# Fitting an antibody to a charged helical face on an LprI family protein

The target is a lysozyme inhibitor LprI family protein from Succinivibrio, and the sequence used here may be only one domain of it. The binder is an antibody Fv, a heavy and a light variable domain.

The site poses a mixed chemical problem. Most of it is helical, with greasy side chains set among lysines, arginines, a histidine and glutamates. Beside the helices lies a short polar loop containing an aspartate and a glycine. A binder has to bury oily surface here without leaving charges unanswered or setting like against like.

Every structure and every verdict below was computed, and none was measured in a laboratory.

Target sequence: MKTKLSWIFILCFLFQSYALADADDDFKQCSLLAEDDFALSECYNSAISAYEKRVMSALNDILNADIEDSYKMDLKNSHRAWINYKEMTSKVIYSAQDGIAASVISSDFILKTTKQHALILEDLKKTLGLL

Starting design, heavy then light chain: VH: EVQLQESGPSLVKPSQTLSLTCSVTGDSVTYGSWSWIRKFPGNKLEYMGYITFDGDAEYHPSLKSRISITRDTSKNQYYLQLNSVTTEDTATYYCASTRRNVWGAGTTVTVSS VL: DIVLTQSPATLSVTPGDSVSLSCRASQSIRKILHWYQQKSHESPRLLIKYTSVRESGIPSRFSGSGSGTDFTLSINSVETEDFGMYFCQQDYTWPPTFGGGTKLEIK

Backbone model:
């Protein structure tokens, strides 16, 4: 009977979900108030940084856990592949577009993929019982 | 916010090993990639290599036989080791995170007998 | 390695002049070219990324253009704080490489 543990996981998950929504709300408000391209760029940079911190926090928590080394190696390889995908795709975007349009499209791509990666790693922490 | 600071000797003799330290504050050295870049007399810049989140490093092909980039996560530092130096390795050495657009102030190393 | 050739090596100008700095790549790097400024006793400072995107805090008098192998950094109405070294850099193909630099100096 692990009902108490299940409720603890649910509560922790809800707090993490709320934190994720806060970062999205901050970006939306920042972007609505942005007066020019530089202000918009700062909105993207701030949101990307917030999700990057969540990515690395979740990744480090898993890598420091008492779990199989082969699992950690597979995760490191998966994360490296994600970094390569992100960087190569950004270069494709910049090659296809000029100036500010490329910057906005690339920043939006980076924000979306970084958010998704953070959510995946945080769900993985929960699955592994590391909350 | 993120700051990088190089430290190490300013003078190294030919055939010896150049060892430099980059101290990182404001971010973890396990987050992203961290680079070493040098500027020769005459203003030529060379990207030497980088170390990534898991301790793997990638090196400029011309240096691969004698360069090592490592880190110590508990000290939040990463390191450059360049073996068998010659006077042609005289340069200002920078640690940098080019993705973050953050560079250290640089440290000038002279290789001379 | 992709060679970046910058010209001219030195530009001597009076504040208020408008100038263009050239960077030529030995093979196509698409638009994956960045411009740095380095003043005496300072570390390099990113001005323009991906050919034409100004970094945050960089004055609008700086602009970049080009594609493929030919790239230009333009400075409209040079100010006294603009004097120093300018480097182009590519990271389209490993390893990243820098141009030899253009020195912008007061006439």
């Amino acid at each position: 009977m692990k009902t108490k543990l299940s409720w603890i996981f649910i509560l922790c998950f809800l707090f993490q979900s709320y934190a994720l929504a806060d970062a999205d709300d901050d970006f939306k408000q920042c972007s609505l108030l942005a007066e020019d391209d530089f202000a918009l760029s700062e909105c993207y940079n701030s949101a990307i940084s917030a999700y990057e911190k969540r990515v690395m926090s979740a990744l480090n928590d898993i890598l420091n856990a008492d779990i199989e080394d082969s699992y950690k190696m597979d995760l490191k390889n998966s994360h490296r592949a994600w970094i390569n995908y992100k960087e190569m795709t950004s270069k494709v975007i910049y090659s296809a577009q000029d100036g500010i349009a490329a910057s906005v499209i690339s920043s939006d791509f980076i924000l979306k993929t970084t958010k998704q990666h953070a959510l995946i790693l945080e769900d993985l922490k929960k699955t592994l019982g590391l909350l | 916010e993120v700051q990088l600071q190089e430290s190490g000797p300013s003078l190294v003799k030919p055939s010896q090993t150049l060892s430099l330290t980059c101290s990182v504050t404001g971010d973890s050295v396990t987050y992203g990639s961290w680079s070493w870049i040098r500027k020769f007399p005459g203003n030529k810049l060379e990207y030497m290599g980088y170390i990534t989140f898991d301790g793997d490093a990638e090196y400029h092909p011309s240096l691969k036989s004698r360069i090592s980039i490592t880190r110590d996560t508990s000290k939040n530092q990463y390191y450059l080791q360049l073996n068998s130096v010659t006077t042609e390795d005289t340069a200002t050495y920078y640690c940098a995170s080019t993705r973050r657009n953050v560079w250290g102030a640089g440290t000038t190393v002279t290789v001379s007998s | 390695d992709i060679v970046l050739t910058q010209s001219p090596a030195t530009l001597s100008v009076t504040p208020g002049d408008s100038v263009s700095l050239s960077c030529r790549a030995s093979q196509s790097i698409r638009k994956i070219l960045h411009w740095y400024q380095q003043k005496s006793h300072e570390s390099p400072r990113l001005l323009i990324k991906y050919t034409s995107v100004r970094e945050s805090g960089i004055p609008s008098r700086f602009s970049g253009s080009g594609s493929g192998t030919d790239f230009t950094l333009s400075i409209n109405s040079v100010e006294t704080e603009d004097f120093g070294m300018y480097f182009c850099q590519q990271d389209y193909t490993w390893p990243p490489t820098f141009g030899g630099g253009t020195k912008l100096e007061i006439k």

Binder residues carry the prefix H: or L: and are numbered sequentially along each chain, so the numbers may differ from standard antibody schemes. Residues without a prefix belong to the target.

In the starting model, the heavy chain covers the helices. H:Tyr31 touches Met56, H:Phe53 sits among Leu59, Lys76, His79, Arg80 and Ile83, and H:Asp54 and H:Asp56 form salt bridges with Arg80. The light chain takes the neighboring stretch: L:Ile32 meets Lys91, L:Tyr50 meets Tyr94, and L:Lys31 pairs with Asp98. Each round changes the best design so far, called the reference.

## Round 1: H:D54Y

If I had to sum up H:D54Y in a word, it'd be worse, and by a large margin in the predictions. The reference stayed as it was. H:Asp54, in CDR-H2, had rested against Lys76 and formed a salt bridge with Arg80. With tyrosine there, the modelled complex could not be placed reliably, so its new contacts can't be read. The likely reason is charge: tyrosine has no negative charge to offer the two basic residues.

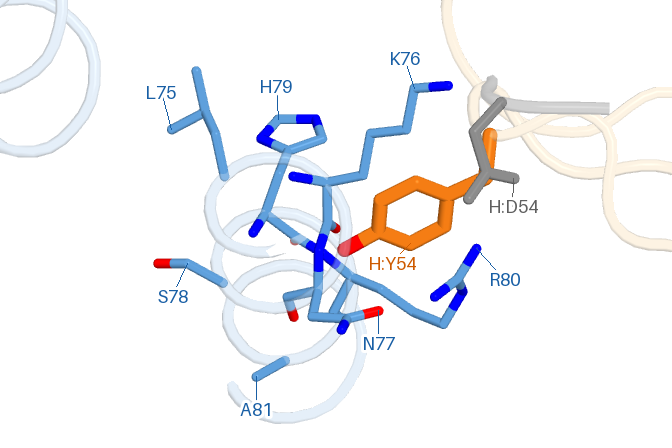
H:D54Y laid onto the earlier design's pose, with the old side chain in gray, the new one in orange and target residues including Lys76, His79 and Arg80 in blue. Here and below, any dashes link polar atoms that lie close in one sampled model; some don't hold up in repeat predictions, and the text doesn't count them.

## Round 2: H:A57T/H:E58Y/L:V53I

The combination H:A57T/H:E58Y/L:V53I was predicted to weaken binding greatly, and the reference was kept. H:Ala57 and H:Glu58, in CDR-H2, had no steady contact with the target. L:Val53, in CDR-L2, had packed against Gly99 and Ser103. No trustworthy arrangement emerged for the triple mutant. Isoleucine is bulkier than valine, which may matter beside a glycine, but the three changes can't be separated.

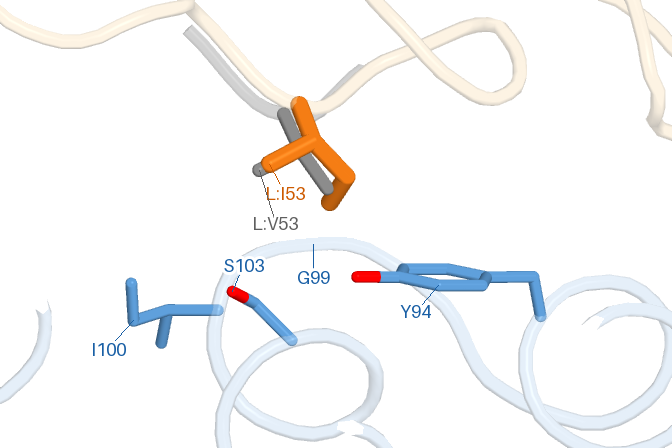
L:V53I near target residues Tyr94, Gly99, Ile100 and Ser103.

## Round 3: H:V29I/H:Y31I/L:S56G

With H:V29I/H:Y31I/L:S56G, the binder appeared, in the predictions, to bind the target more tightly. This triple mutant became the new reference. In CDR-H1, H:Tyr31 had touched only Met56, while H:Ile31 reached both Glu52 and Met56. H:Phe53 also gained contact with Met56. H:29 had no steady target contact before or after, and L:56, in CDR-L2, kept only a marginal one with Phe38. A compact, greasy isoleucine plausibly suits Met56, though the gain belongs to the set.

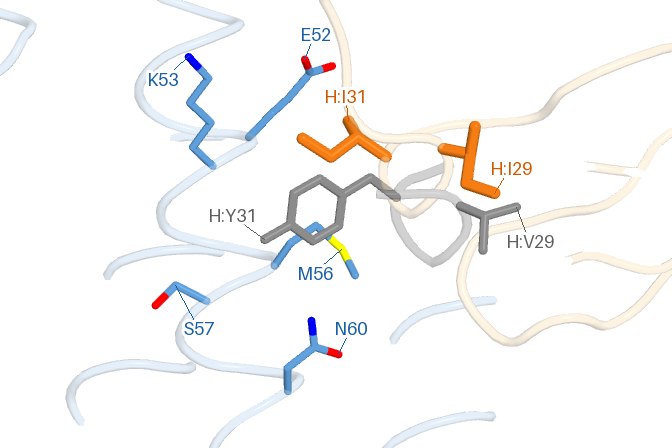
H:Y31I and H:V29I near target residues Glu52, Lys53, Met56 and Asn60.

## Round 4: L:K31Y

If I had to sum up L:K31Y in a word, it'd be worse, again by a large predicted margin. The mutation was not carried forward. L:Lys31, in CDR-L1, had packed against Ser95 and formed a salt bridge with Asp98. L:Tyr31 touched more of the target, spreading over Tyr94, Ser95, Gln97 and Asp98, but it could not keep the salt bridge. The probable lesson is that a matched charge counted for more here than extra contact. H:Phe53 also lost its contact with Met56.

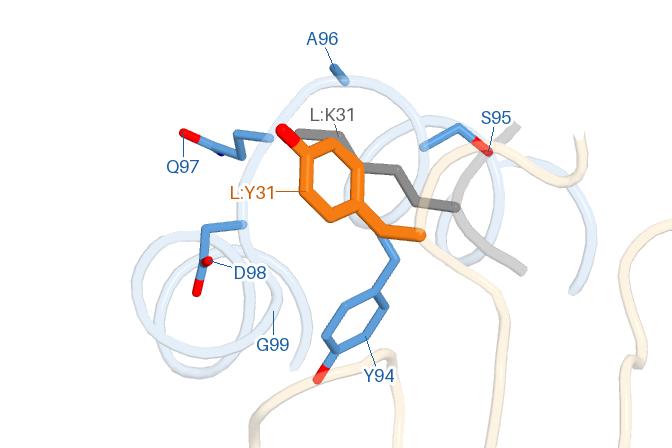
L:K31Y near target residues Tyr94, Ser95, Gln97 and Asp98.

## Round 5: H:R99I/L:I32R/L:Y50V

H:R99I/L:I32R/L:Y50V was predicted to weaken binding greatly, leaving the reference unchanged. In that reference, H:Arg99 of CDR-H3 formed a salt bridge with Glu52, L:Ile32 of CDR-L1 packed against Lys91, and L:Tyr50 of CDR-L2 packed against Tyr94. The mutant's pose was too uncertain to interpret. One plausible contributor is L:Arg32, which would bring a positive charge toward Lys91, but any of the three could be responsible.

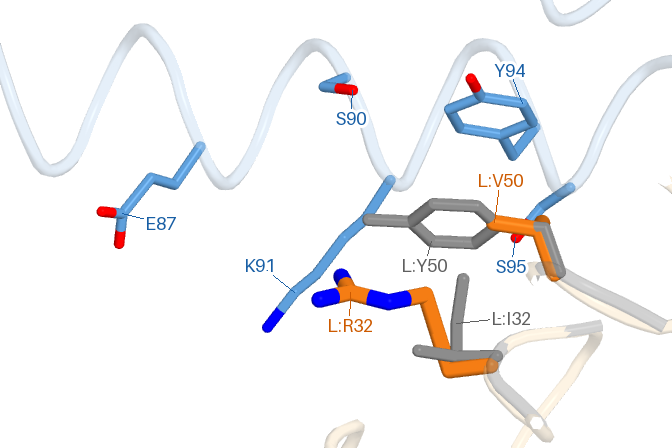
L:I32R and L:Y50V laid onto the earlier design's pose, near target residues Glu87, Lys91 and Tyr94.

## Round 6: H:T30D

With H:T30D, the binder appeared, on the computed evidence, to bind the target more tightly, and the mutation joined the reference. H:Thr30, in CDR-H1, had made only glancing contact with Met56. H:Asp30 formed a hydrogen bond with Asn60, and its neighbor H:Ile31 now also packed against Lys53. This was a single mutation, so the predicted gain is its own. A polar, charged side chain probably suits Asn60 better than a loose brush against methionine.

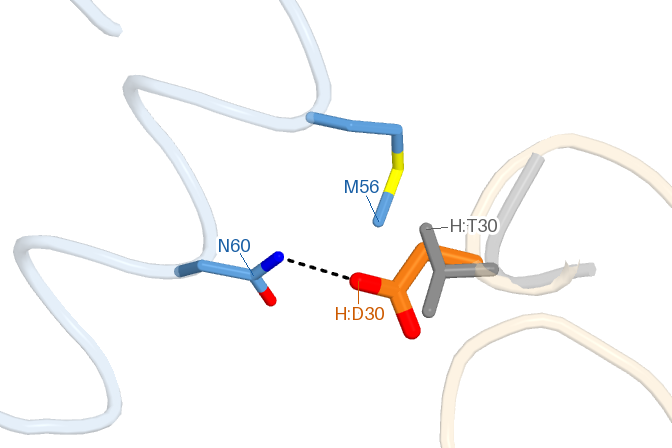
H:T30D near target residues Met56 and Asn60.

## Round 7: H:D30T/H:I31Y/L:G56S

If I had to sum up H:D30T/H:I31Y/L:G56S in a word, it'd be worse, with a large predicted drop. All three mutations restored starting residues, and none was kept. H:Thr30 still formed a hydrogen bond with Asn60. H:Tyr31 gained one with Glu52 and kept its packing on Glu52 and Met56, but lost Lys53. L:Ser56 exchanged a marginal contact with Phe38 for an equally slight one with Glu42. These contacts look too similar to explain so large a fall. The loss of the negative charge at H:30 may have contributed.

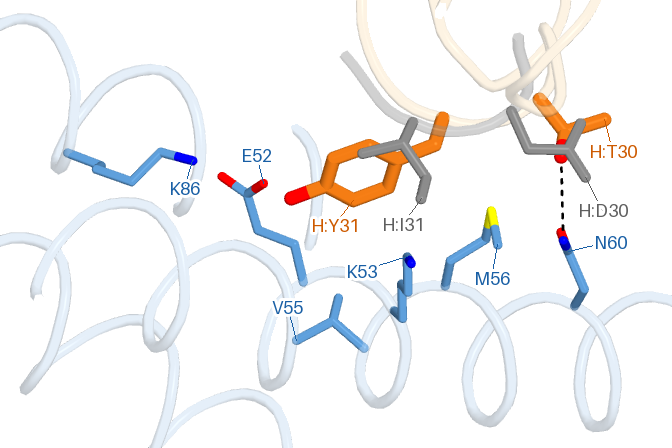
H:I31Y and H:D30T near target residues Glu52, Lys53, Met56 and Asn60.

## Round 8: H:S33A/H:D56E/L:P95L

H:S33A/H:D56E/L:P95L was predicted to improve binding, and the set became the new reference. The contacts don't explain why. H:Asp56, in CDR-H2, had packed against Arg80 and formed a salt bridge with it, whereas H:Glu56 had only slight contact there. H:33, in CDR-H1, and L:95, in CDR-L3, had no steady target contact before or after. Elsewhere, L:Arg30 gained contact with Ser95 and L:Val53 lost Tyr94. The credit can't be divided among the three.

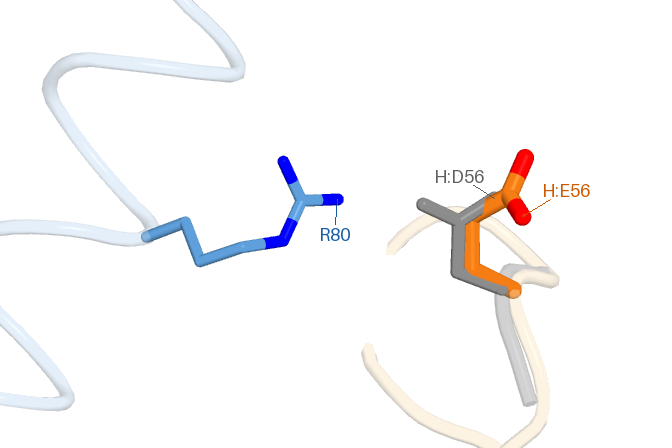
H:D56E near target residue Arg80.

## Round 9: H:F53M/L:R30L/L:G56V

With H:F53M/L:R30L/L:G56V, the binder appeared to bind the target much less tightly, as far as the predictions can say. The reference stood. H:Phe53, in CDR-H2, had been its broadest contact, touching Met56, Leu59, Lys76, His79, Arg80 and Ile83. L:Arg30, in CDR-L1, had packed against Ser95, and L:Gly56 had grazed Phe38. The mutant gave no dependable pose. Methionine is greasy but not aromatic, which may be a poorer match for this mixed pocket, though the other two changes cloud the reading.

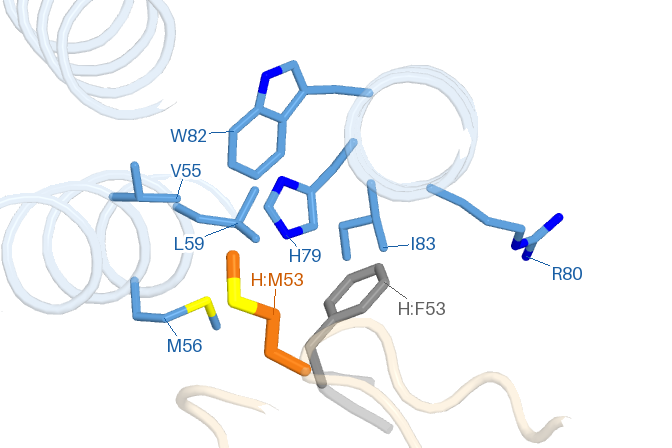
H:F53M near target residues Met56, Leu59, His79, Arg80 and Ile83.

## Round 10: H:D30R

If I had to sum up H:D30R in a word, it'd be worse, by a large predicted margin, and H:Asp30 stayed in the reference. The hydrogen bond with Asn60 disappeared, leaving H:Arg30 in faint contact with Met56 and Asn60. H:Phe53 and H:Asp54 both lost their packing on Lys76. Since this mutation was made alone, the predicted loss is its own. Reversing the charge at H:30, with Lys53 nearby, is a plausible cause.

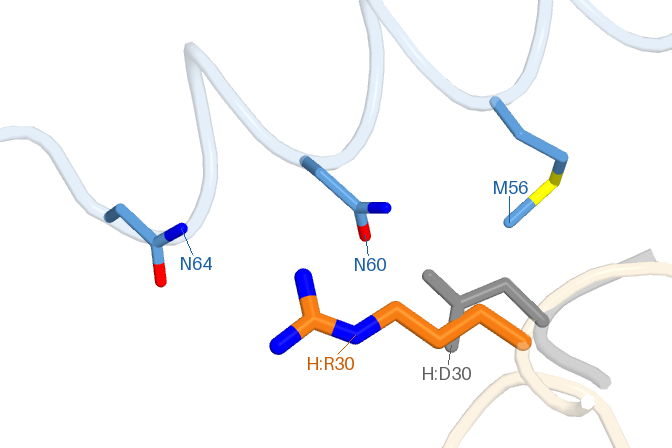
H:D30R near target residues Met56, Asn60 and Asn64.

## Round 11: H:I31F/L:Y50F/L:S52T

H:I31F/L:Y50F/L:S52T was predicted to weaken binding, this time plainly rather than drastically. The reference did not change. H:Phe31 kept Met56 but lost Glu52 and Lys53. L:Phe50 still packed against Tyr94. L:Thr52, in CDR-L2, kept the side-chain hydrogen bond to the backbone of Gly99 and added contact with Asp98. Meanwhile, H:Asp30 lost its hydrogen bond with Asn60, and H:Phe53 lost Met56. The larger aromatic ring at H:31 may have disturbed this corner, but the mutations were not tested apart.

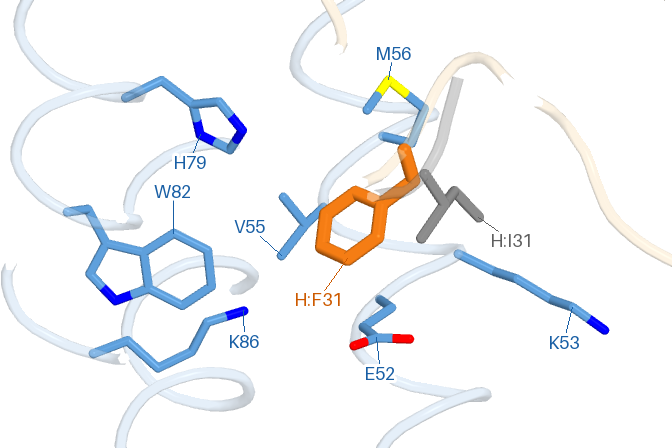
H:I31F near target residues Glu52, Lys53, Met56 and His79.

## Round 12: H:F53L/L:Y50I/L:G56D

With H:F53L/L:Y50I/L:G56D, the binder appeared to bind the target much less tightly in the predictions, and nothing was carried forward. H:Phe53 and L:Tyr50 had supplied aromatic contacts, the first across the helical pocket and the second on Tyr94. L:Gly56 had only skimmed Phe38. The modelled pose was not reliable enough to show what replaced them. Losing two aromatic rings at once is a reasonable suspect, with the share of each unknown.

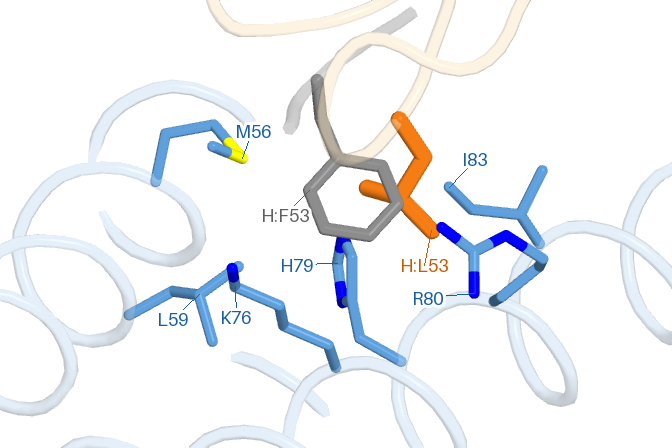
H:F53L laid onto the earlier design's pose, near target residues Met56, Leu59, Lys76, His79, Arg80 and Ile83.

## Round 13: H:I31Y/L:Y50L/L:S52Q

If I had to sum up H:I31Y/L:Y50L/L:S52Q in a word, it'd be worse, and the predicted loss was large. The reference held. The residues replaced were H:Ile31, packed on Glu52, Lys53 and Met56; L:Tyr50, packed on Tyr94; and L:Ser52, hydrogen-bonded to the backbone of Gly99. No firm placement came out for the mutant. Glutamine is much larger than serine and may crowd the spot beside Gly99, but the round can't single it out.

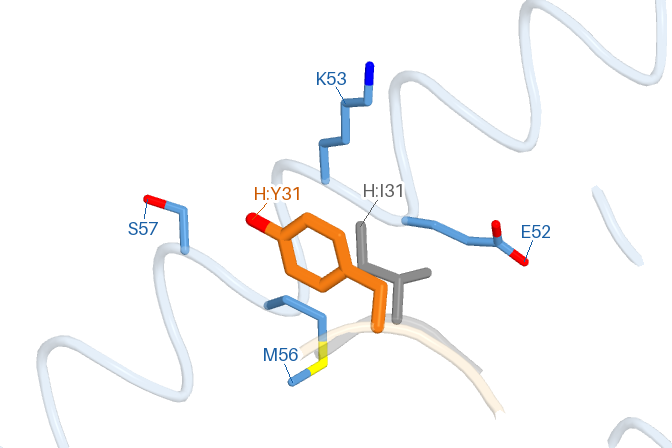
H:I31Y near target residues Glu52, Lys53, Met56 and Ser57.

## Round 14: H:D30K/H:D54K/L:Y50R

H:D30K/H:D54K/L:Y50R was predicted to weaken binding greatly, so the reference remained in place. H:Asp30 had bonded to Asn60, H:Asp54 had paired with Arg80 and rested on Lys76, and L:Tyr50 had packed on Tyr94. The mutant's pose was unresolved. Two lysines in place of two aspartates would put positive charge near Lys53, Lys76 and Arg80, so repulsion is a likely contributor.

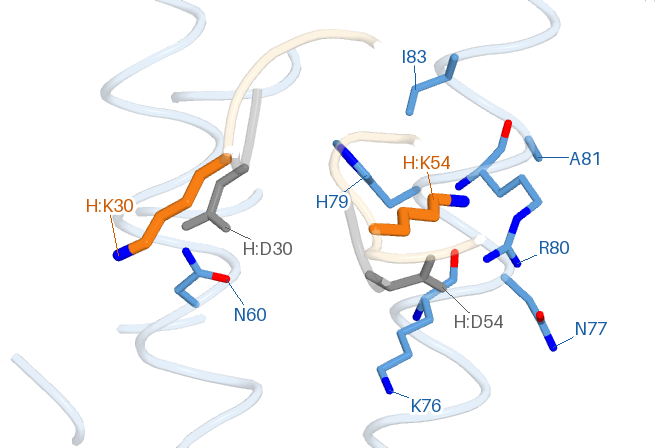
H:D54K and H:D30K laid onto the earlier design's pose, near target residues Asn60, Lys76, His79 and Arg80.

## The design that came out best

The best design overall was the reference set in round 8. It carries H:V29I, H:T30D, H:Y31I, H:S33A, H:D56E, L:S56G and L:P95L, and it was predicted to bind far better than the starting design.

Final design, heavy then light chain: VH: EVQLQESGPSLVKPSQTLSLTCSVTGDSIDIGAWSWIRKFPGNKLEYMGYITFDGEAEYHPSLKSRISITRDTSKNQYYLQLNSVTTEDTATYYCASTRRNVWGAGTTVTVSS VL: DIVLTQSPATLSVTPGDSVSLSCRASQSIRKILHWYQQKSHESPRLLIKYTSVREGGIPSRFSGSGSGTDFTLSINSVETEDFGMYFCQQDYTWLPTFGGGTKLEIK

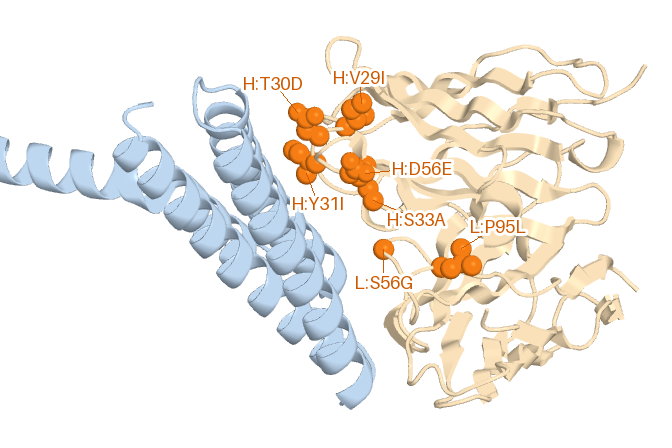
The whole final complex, with the target in pale blue, the binder in pale orange and the side chains that differ from the start as orange spheres.

## What this target wants from a binder

The predictions favor a negative charge at two heavy-chain positions. At H:54, aspartate answers Arg80 and Lys76, and tyrosine alone was costly. At H:30, aspartate beat both threonine and arginine in single-mutation comparisons. Lysine at both positions fared badly too, though alongside another change.

Between them, H:31 seems to want compact, greasy isoleucine against Met56. Tyrosine and phenylalanine did worse, but always in company. H:53 seems to want phenylalanine, since the sets containing methionine or leucine lost heavily.

On the light chain, L:31 should keep a positive charge for Asp98, the clearest light-chain result. Tyrosine at L:50 and serine at L:52 look worth keeping, as does a greasy residue at L:32 and valine at L:53, but each was tested only in combination. Glycine at L:56 is favored on similarly shared evidence.

What to avoid is mainly positive charge facing the lysines and arginine, and trading a matched salt bridge for more surface contact. H:56 is a caution against making that a rule: its salt bridge with Arg80 faded in a set that still improved.